A tyrosine juts from a helix of the target, a histidine kinase from Aliidiomarina, at a site that also offers leucines, small residues and several positive charges. The binder is an 86-residue miniprotein.

Target: MTFINKFESLDKELLSQYHELLGEEGLTQSLDTFARLMPEYIAELERFAQAQQDDDFRRQAHKVKGGCRSLGFARLGALMQYLEKDHWQWSEVPALIADARQWLAEDQETARQWLKAKS

Starting binder: MKEEIKKKDKVLLRKAYFDLFAEGIDLPDSVYDYIKIDPPEKEINLSKFQEELGEQIAKNKKKYKGLSTDDELLEFFEELVKKFKN

Here is the predicted structure of the unmutated complex.
Amino acid sequence: MTFINKFESLDKELLSQYHELLGEEGLTQSLDTFARLMPEYIAELERFAQAQQDDDFRRQAHKVKGGCRSLGFARLGALMQYLEKDHWQWSEVPALIADARQWLAEDQETARQWLKAKS
Amino acid sequence: MKEEIKKKDKVLLRKAYFDLFAEGIDLPDSVYDYIKIDPPEKEINLSKFQEELGEQIAKNKKKYKGLSTDDELLEFFEELVKKFKN
């Protein structure tokens, strides 16, 4: 049993509440907005990391965290909180950004499949 | 009945948070924690939070289906802020 089983990739209770309130079309619009914004936000995070601009990097991680948590991208949000608030070395950050991009792709696919199954 | 309204309003406030994020507005953790359910013990600047969130939600009013008016959201939010008075 891996550590991943203790971290849900998505907050499905929140997504269910959004689906109930906004319907499939409204939640799809929110997911589309998230998909449009997040690649650029992560790219900016990477640029601050390459420049080793600690304050800017942590503020960007905070912004990404807010978006993730508010739409139920739970493990991505947890990764961004680690990057924002924890003690790490710059040598770790490229691998963590790669994880963020991988999880972004995987968790978006999971969320859309979950929403399609609701219809 | 009153509890069902509170649940709907919490979901709408989380959606408003996401919509503000989508507009490039970066809100502090205290706003997210306050919206969630069990706010942290840490003190927050509730008056500044109330004013900023209410203004930004009013700016994005048309995106917040299910919230009747800015006044209703702000009033509901003001009631939440009173819980942090202490």

Every structure and effect on binding here comes from computation, not experiment. Each step mutates the best design so far and is compared with it. Mutations are always in the binder, and target residues are identified as such.

Q: With arginine in place of Lys15 and leucine in place of Phe18, does the binder bind more or less avidly?

A: Less avidly, the prediction suggests. In the first helix, Lys15 lies against the target's Tyr18 and Leu22, and Phe18 against its Ser30, Thr33, Phe34 and Leu71. The variant has no reliable pose, so neither replacement can be singled out.

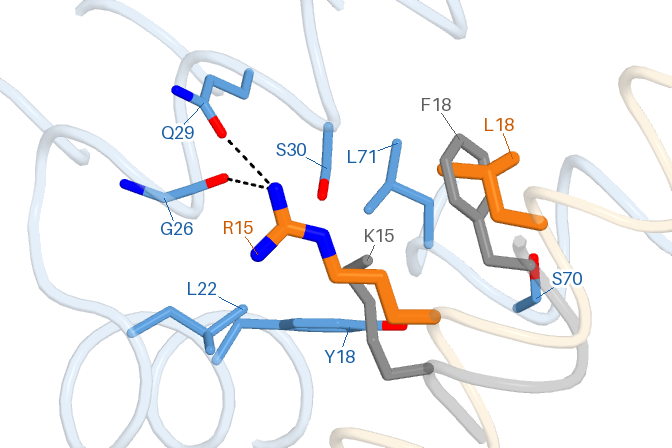
Leucine in place of Phe18 and arginine in place of Lys15 near the target's Tyr18, Leu22 and Ser30, with old side chains gray, new ones orange and target residues blue. Throughout, dashed lines are the polar contacts of just the one model drawn; the text counts only contacts that most of the models share.

Q: Does isoleucine in place of Arg14, with tyrosine in place of Leu27, reduce the binder's hold?

A: Yes, the predicted hold is reduced. Arg14 only grazes the target, while the loop residue Leu27 hydrogen-bonds through its backbone to the target's His62. The variant cannot be placed confidently, leaving the cause open.

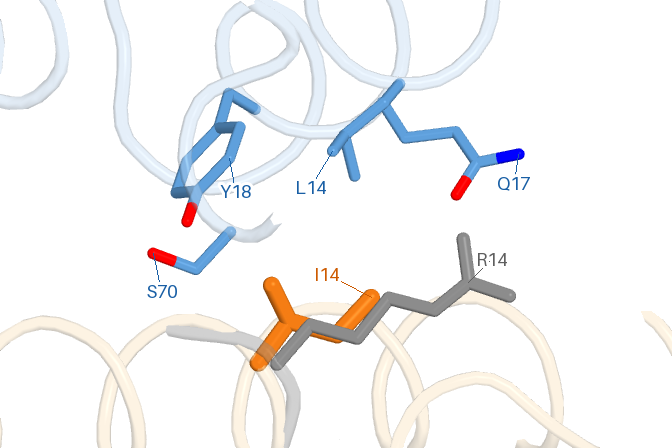
Isoleucine in place of Arg14, near the target's Leu14, Tyr18 and Ser70.

Q: Does a variant with tryptophan in place of Leu12, tyrosine in place of Ala22 and histidine in place of Asp26 lose affinity?

A: Yes, predicted affinity is lost. Leu12 rests on the target's Leu21, and Asp26 hydrogen-bonds to its His62. Three larger side chains may be hard to accommodate, though no dependable pose shows this.

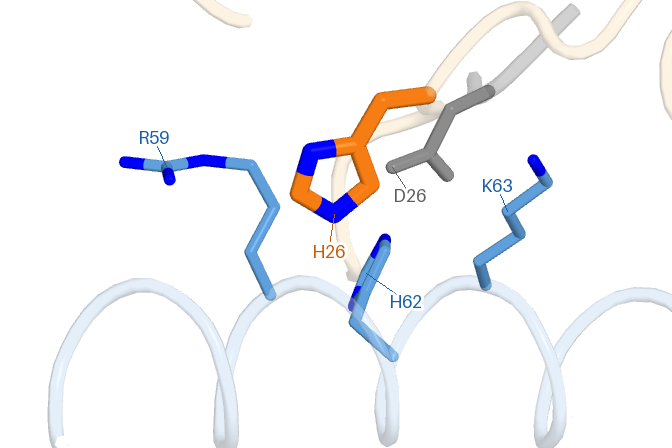
Histidine in place of Asp26, near the target's Arg59, His62 and Lys63.

Q: Is phenylalanine in place of Gly24, with alanine in place of Asp26, harmful or helpful to the complex?

A: Harmful, in the model. Gly24 only brushes the target's Tyr41. Alanine cannot make Asp26's side-chain hydrogen bond, and losing glycine may strain the loop, but the new pose is uncertain.

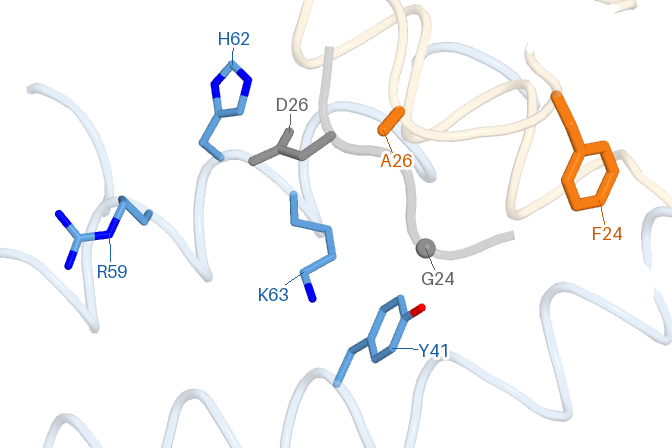
Alanine in place of Asp26 and phenylalanine in place of Gly24, laid onto the earlier design's pose near the target's Tyr41 and His62.

Q: How does a variant fare with tryptophan in place of Val11, glutamate in place of Phe21 and glutamine in place of Tyr32?

A: It is predicted to fare worse, with no trustworthy pose. Val11 nestles against the target's Gln17, Tyr18 and Leu21, and Tyr32 against its Arg69. Phe21 meets the target's Tyr41 and Gly67, where a charge plausibly fits poorly.

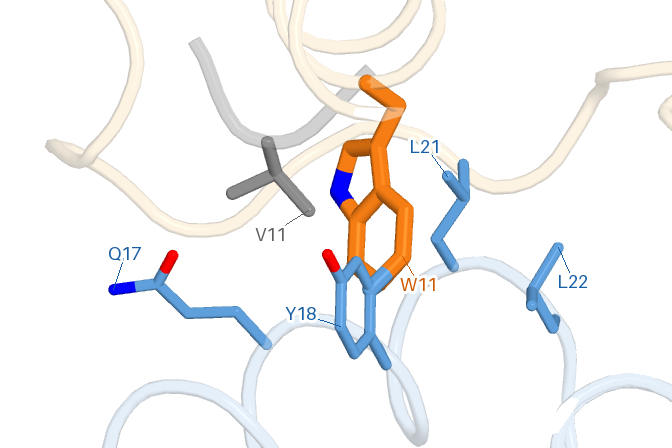
Tryptophan in place of Val11, near the target's Gln17, Tyr18 and Leu21.

Q: Claim: lysine in place of Arg14, tyrosine in place of Ala22, methionine in place of Asp26 and asparagine in place of Asp29 leave binding about equal. True or false?

A: False; predicted binding is worse, and the pose is unresolved. Asp29 forms salt bridges with the target's Lys65, Arg69 and Lys85, so removing both aspartates probably sacrifices useful charge pairing.

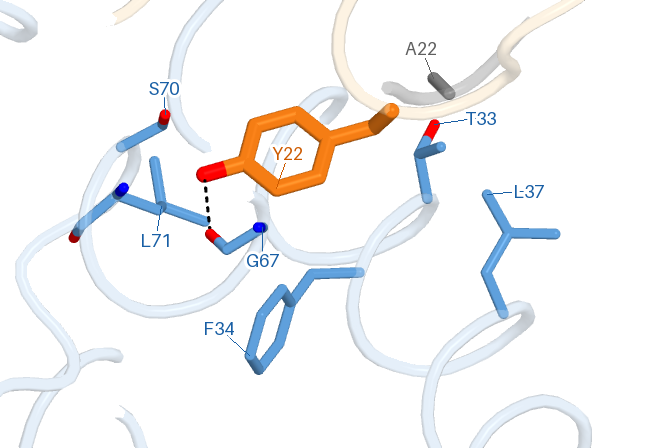
Tyrosine in place of Ala22, near the target's Thr33, Phe34 and Leu37.

Q: With tryptophan in place of Phe21 and glutamate in place of Tyr32, is binding more or less avid?

A: Far more avid, by prediction, and both mutations are kept. Like Phe21, Trp21 touches the target's Tyr41 and Gly67, but its larger ring also reaches Phe34, Leu37 and Met38 and hydrogen-bonds to the backbone of Lys63. In the second helix, Glu32 takes over from Asp29 a salt bridge to the target's Arg69, where Tyr32 merely leaned. Either mutation could contribute.

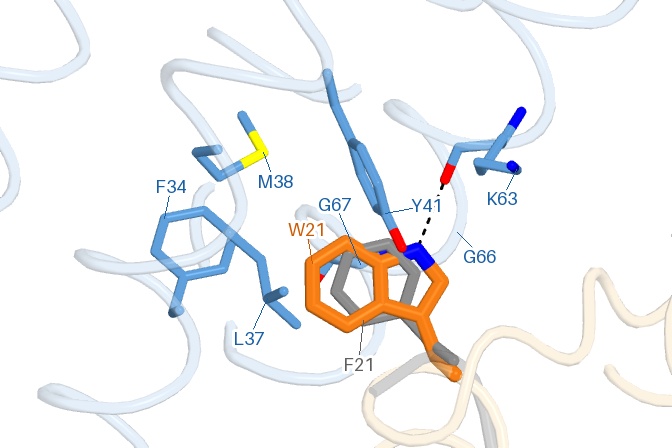
Tryptophan in place of Phe21, among the target's Phe34, Leu37, Met38, Tyr41 and Lys63.

Q: Do serine in place of Met1, lysine in place of Arg14 and asparagine in place of Phe18 reduce the hold?

A: No, the predicted hold becomes much firmer, and all three carry forward. Asn18 trades broad ring packing for a hydrogen bond to the target's Ser70, perhaps a better match for a spot flanked by serines. Lys14 retains contact with the target's Leu14 and Tyr18 but drops arginine's bond to the backbone of its Arg69. Position 1 makes no lasting contact.

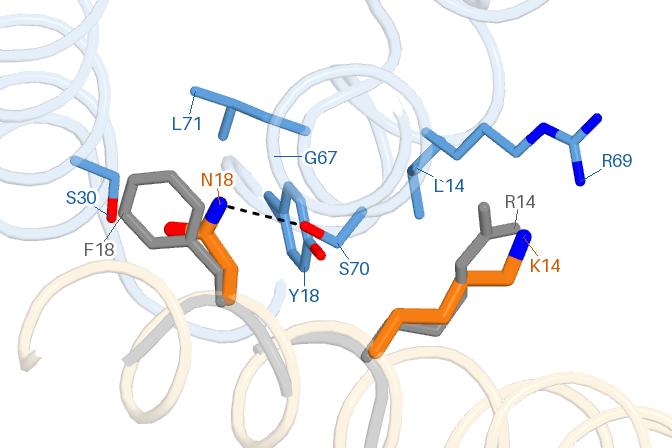
Asparagine in place of Phe18 and lysine in place of Arg14, near the target's Leu14, Tyr18 and Ser70.

Q: Does a variant with phenylalanine in place of both Asn18 and Trp21 lose affinity?

A: Yes, computed affinity falls. The rings recover their starting contacts, giving up hydrogen bonds to the target's Ser70 and Lys63 and the reach toward its Leu37 and Met38. This supports Asn18 and Trp21 as a pair, without separating them.

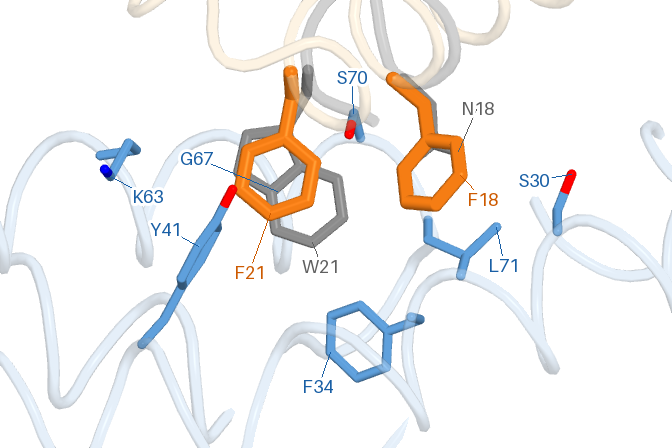
Phenylalanine in place of Asn18 and Trp21, near the target's Phe34, Tyr41 and Ser70.

Q: Is leucine in place of Lys15, with alanine in place of Asp19, harmful or helpful?

A: Very harmful, the model indicates. Leu15 still lies against the target's Tyr18 and Leu22 but lacks lysine's hydrogen bond to its Ser30, which Asp19 also grazed. The polar tip of lysine may therefore matter.

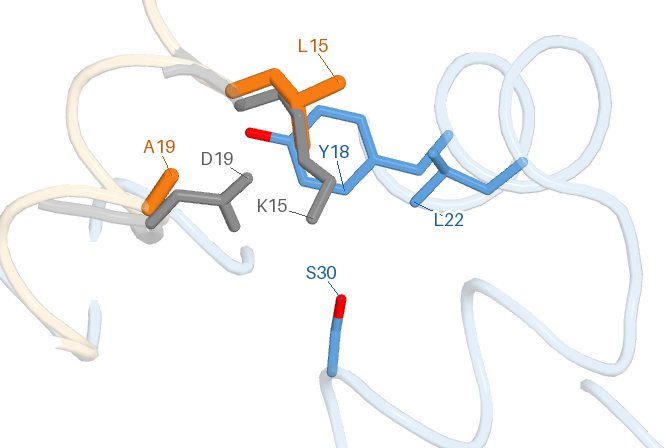
Leucine in place of Lys15 and alanine in place of Asp19, near the target's Tyr18, Leu22 and Ser30.

Q: How does the binder fare with tyrosine in place of Leu12, isoleucine in place of Asn18 and tyrosine in place of Glu32?

A: Far worse, by prediction, with no credible pose. Isoleucine cannot reproduce the hydrogen bond to the target's Ser70, nor tyrosine the salt bridge to its Arg69, and either loss might be responsible.

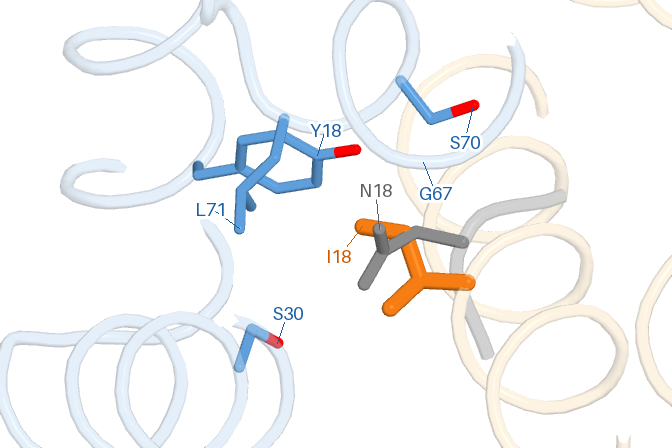
Isoleucine in place of Asn18, near the target's Ser30, Ser70 and Leu71.

Q: Claim: glycine in place of Asn18 and methionine in place of Leu27 leave binding about equal. True or false?

A: False; modelled binding is far worse, and the placement is uncertain. Leu27 bonds to the target's His62 through its backbone, which methionine shares. Glycine is the likelier culprit, since it offers the target's Ser70 no side chain and tends to loosen helices.

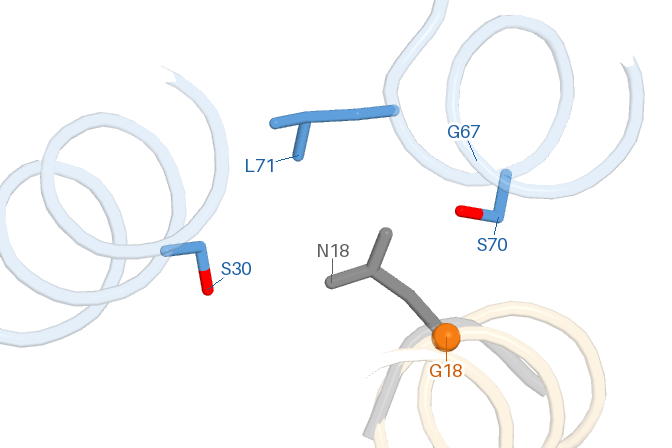
Glycine in place of Asn18, near the target's Gly67 and Ser70.

Q: With asparagine in place of Asp9, leucine in place of Ile25, valine in place of Leu46 and glutamine in place of Lys65, is binding more or less avid?

A: More avid, the model suggests, and all four are kept. Only position 46 even brushes the target, at Leu21, so the effect looks indirect. Elsewhere, Asp26 and Asp29 regain hydrogen bonds to the target's His62 as Leu27 loses its own, and Gln50 settles against the target's Leu22.

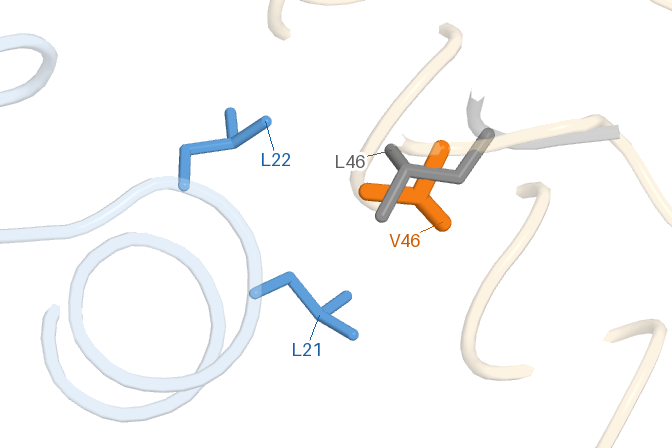
Valine in place of Leu46, near the target's Leu21 and Leu22.

Q: Does leucine in place of Lys15, with lysine in place of Glu78, reduce the hold?

A: Yes, the predicted hold is greatly reduced. Position 15 loses its hydrogen bonds to the target's Ser30 and Tyr18, while position 78 stays clear of the interface. Both variants carrying Leu15 suffer badly, which points to a need for lysine's polar end.

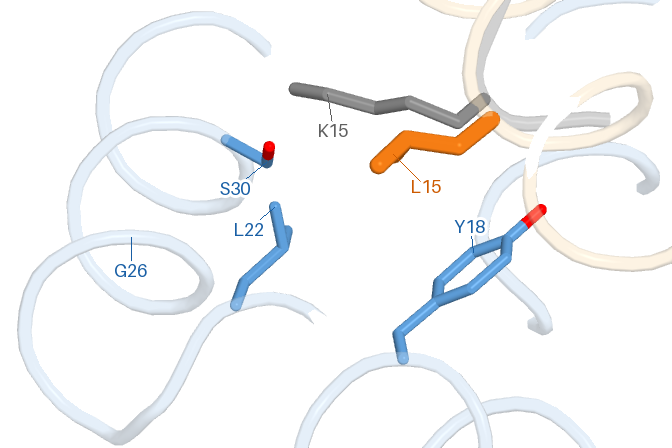
Leucine in place of Lys15, near the target's Tyr18, Leu22 and Ser30.

Q: Does a variant with isoleucine in place of Lys14, leucine in place of Tyr17 and valine in place of Leu27 lose affinity?

A: Yes, much predicted affinity is lost. Tyr17 covers the target's Gly66 and Ser70, a shallow surface likely suited to a flat ring, whereas Leu17 makes no stable contact. Ile14 and Val27 reach that patch instead, but positions 14 and 15 lose their backbone bonds to the target's Tyr18.

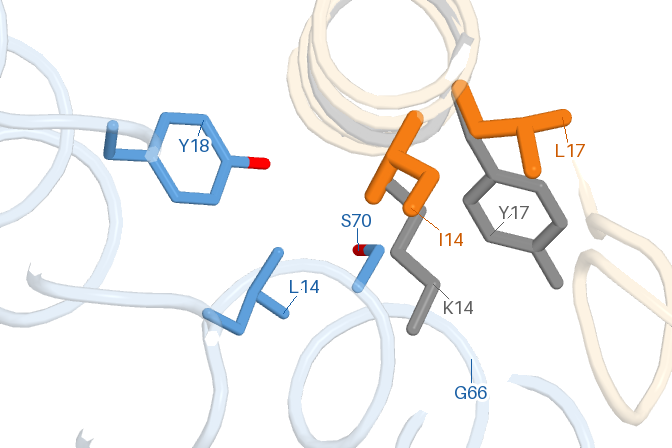
Isoleucine in place of Lys14 and leucine in place of Tyr17, near the target's Tyr18, Gly66 and Ser70.

Q: Are arginine in place of Asp19, aspartate in place of Glu41 and leucine in place of Gln50 harmful or helpful together?

A: Very harmful, as computed. In the third helix, Leu50 still touches the target's Leu22 but cannot bond to its backbone as glutamine does. That may explain part of the drop, although the charge reversal at position 19 could also count.

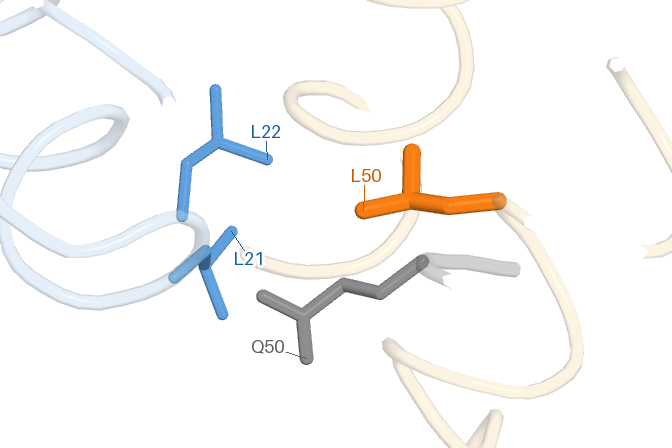
Leucine in place of Gln50, near the target's Leu21 and Leu22.

Q: How does the binder fare with serine in place of Lys8, lysine in place of Asn18, alanine in place of Asp26 and histidine in place of Gln50?

A: It is predicted to fare far worse. The original residues engage the target's Leu21, Ser70, His62 and Leu22, respectively. Without a reliable pose, the blame cannot be divided.

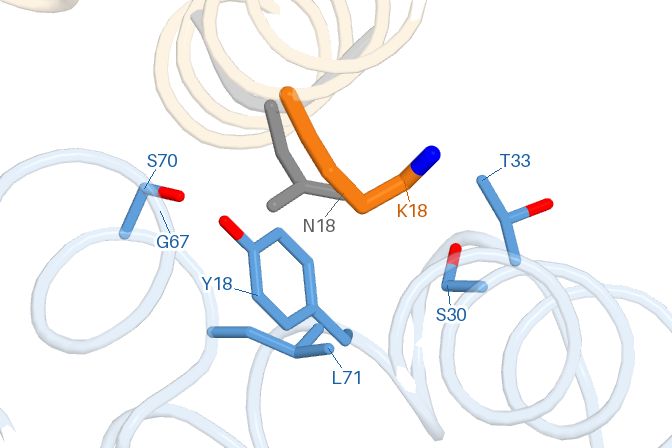
Lysine in place of Asn18, near the target's Ser30, Thr33 and Ser70.

The best design overall comes from the thirteenth step and is predicted to bind far better than the start, with a confidently modelled interface. It carries Ser1, Asn9, Lys14, Asn18, Trp21, Leu25, Glu32, Val46 and Gln65.

Final binder: SKEEIKKKNKVLLKKAYNDLWAEGLDLPDSVEDYIKIDPPEKEINVSKFQEELGEQIAKNKKKYQGLSTDDELLEFFEELVKKFKN

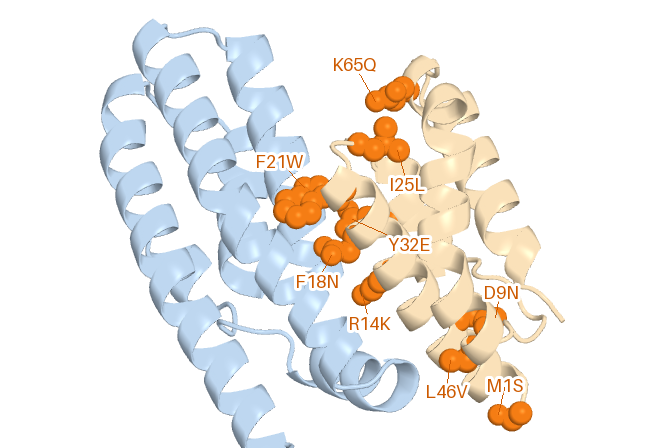
The whole final complex, with the target pale blue, the binder pale orange and side chains that differ from the start as orange spheres.

Since mutations always come in groups, single-position preferences are inferences. Along the binder's first helix, the predictions favor tryptophan at 21 for the hydrophobic pocket around the target's Phe34 and Tyr41, asparagine at 18 for its Ser70, and a flat ring at 17 over its Gly66. They also favor Val11, Lys14 and Lys15 around the target's Tyr18, with Lys15 reaching its Ser30.

Beyond that helix, they favor acidic side chains at 26, 29 and 32, facing the target's His62, Lys65, Arg69 and Lys85, and glutamine at 50 for the backbone of its Leu22. They disfavor removing those acids, putting a charge at 21, or replacing the hydrogen-bonding side chains at 15, 18 and 50 with purely hydrophobic ones.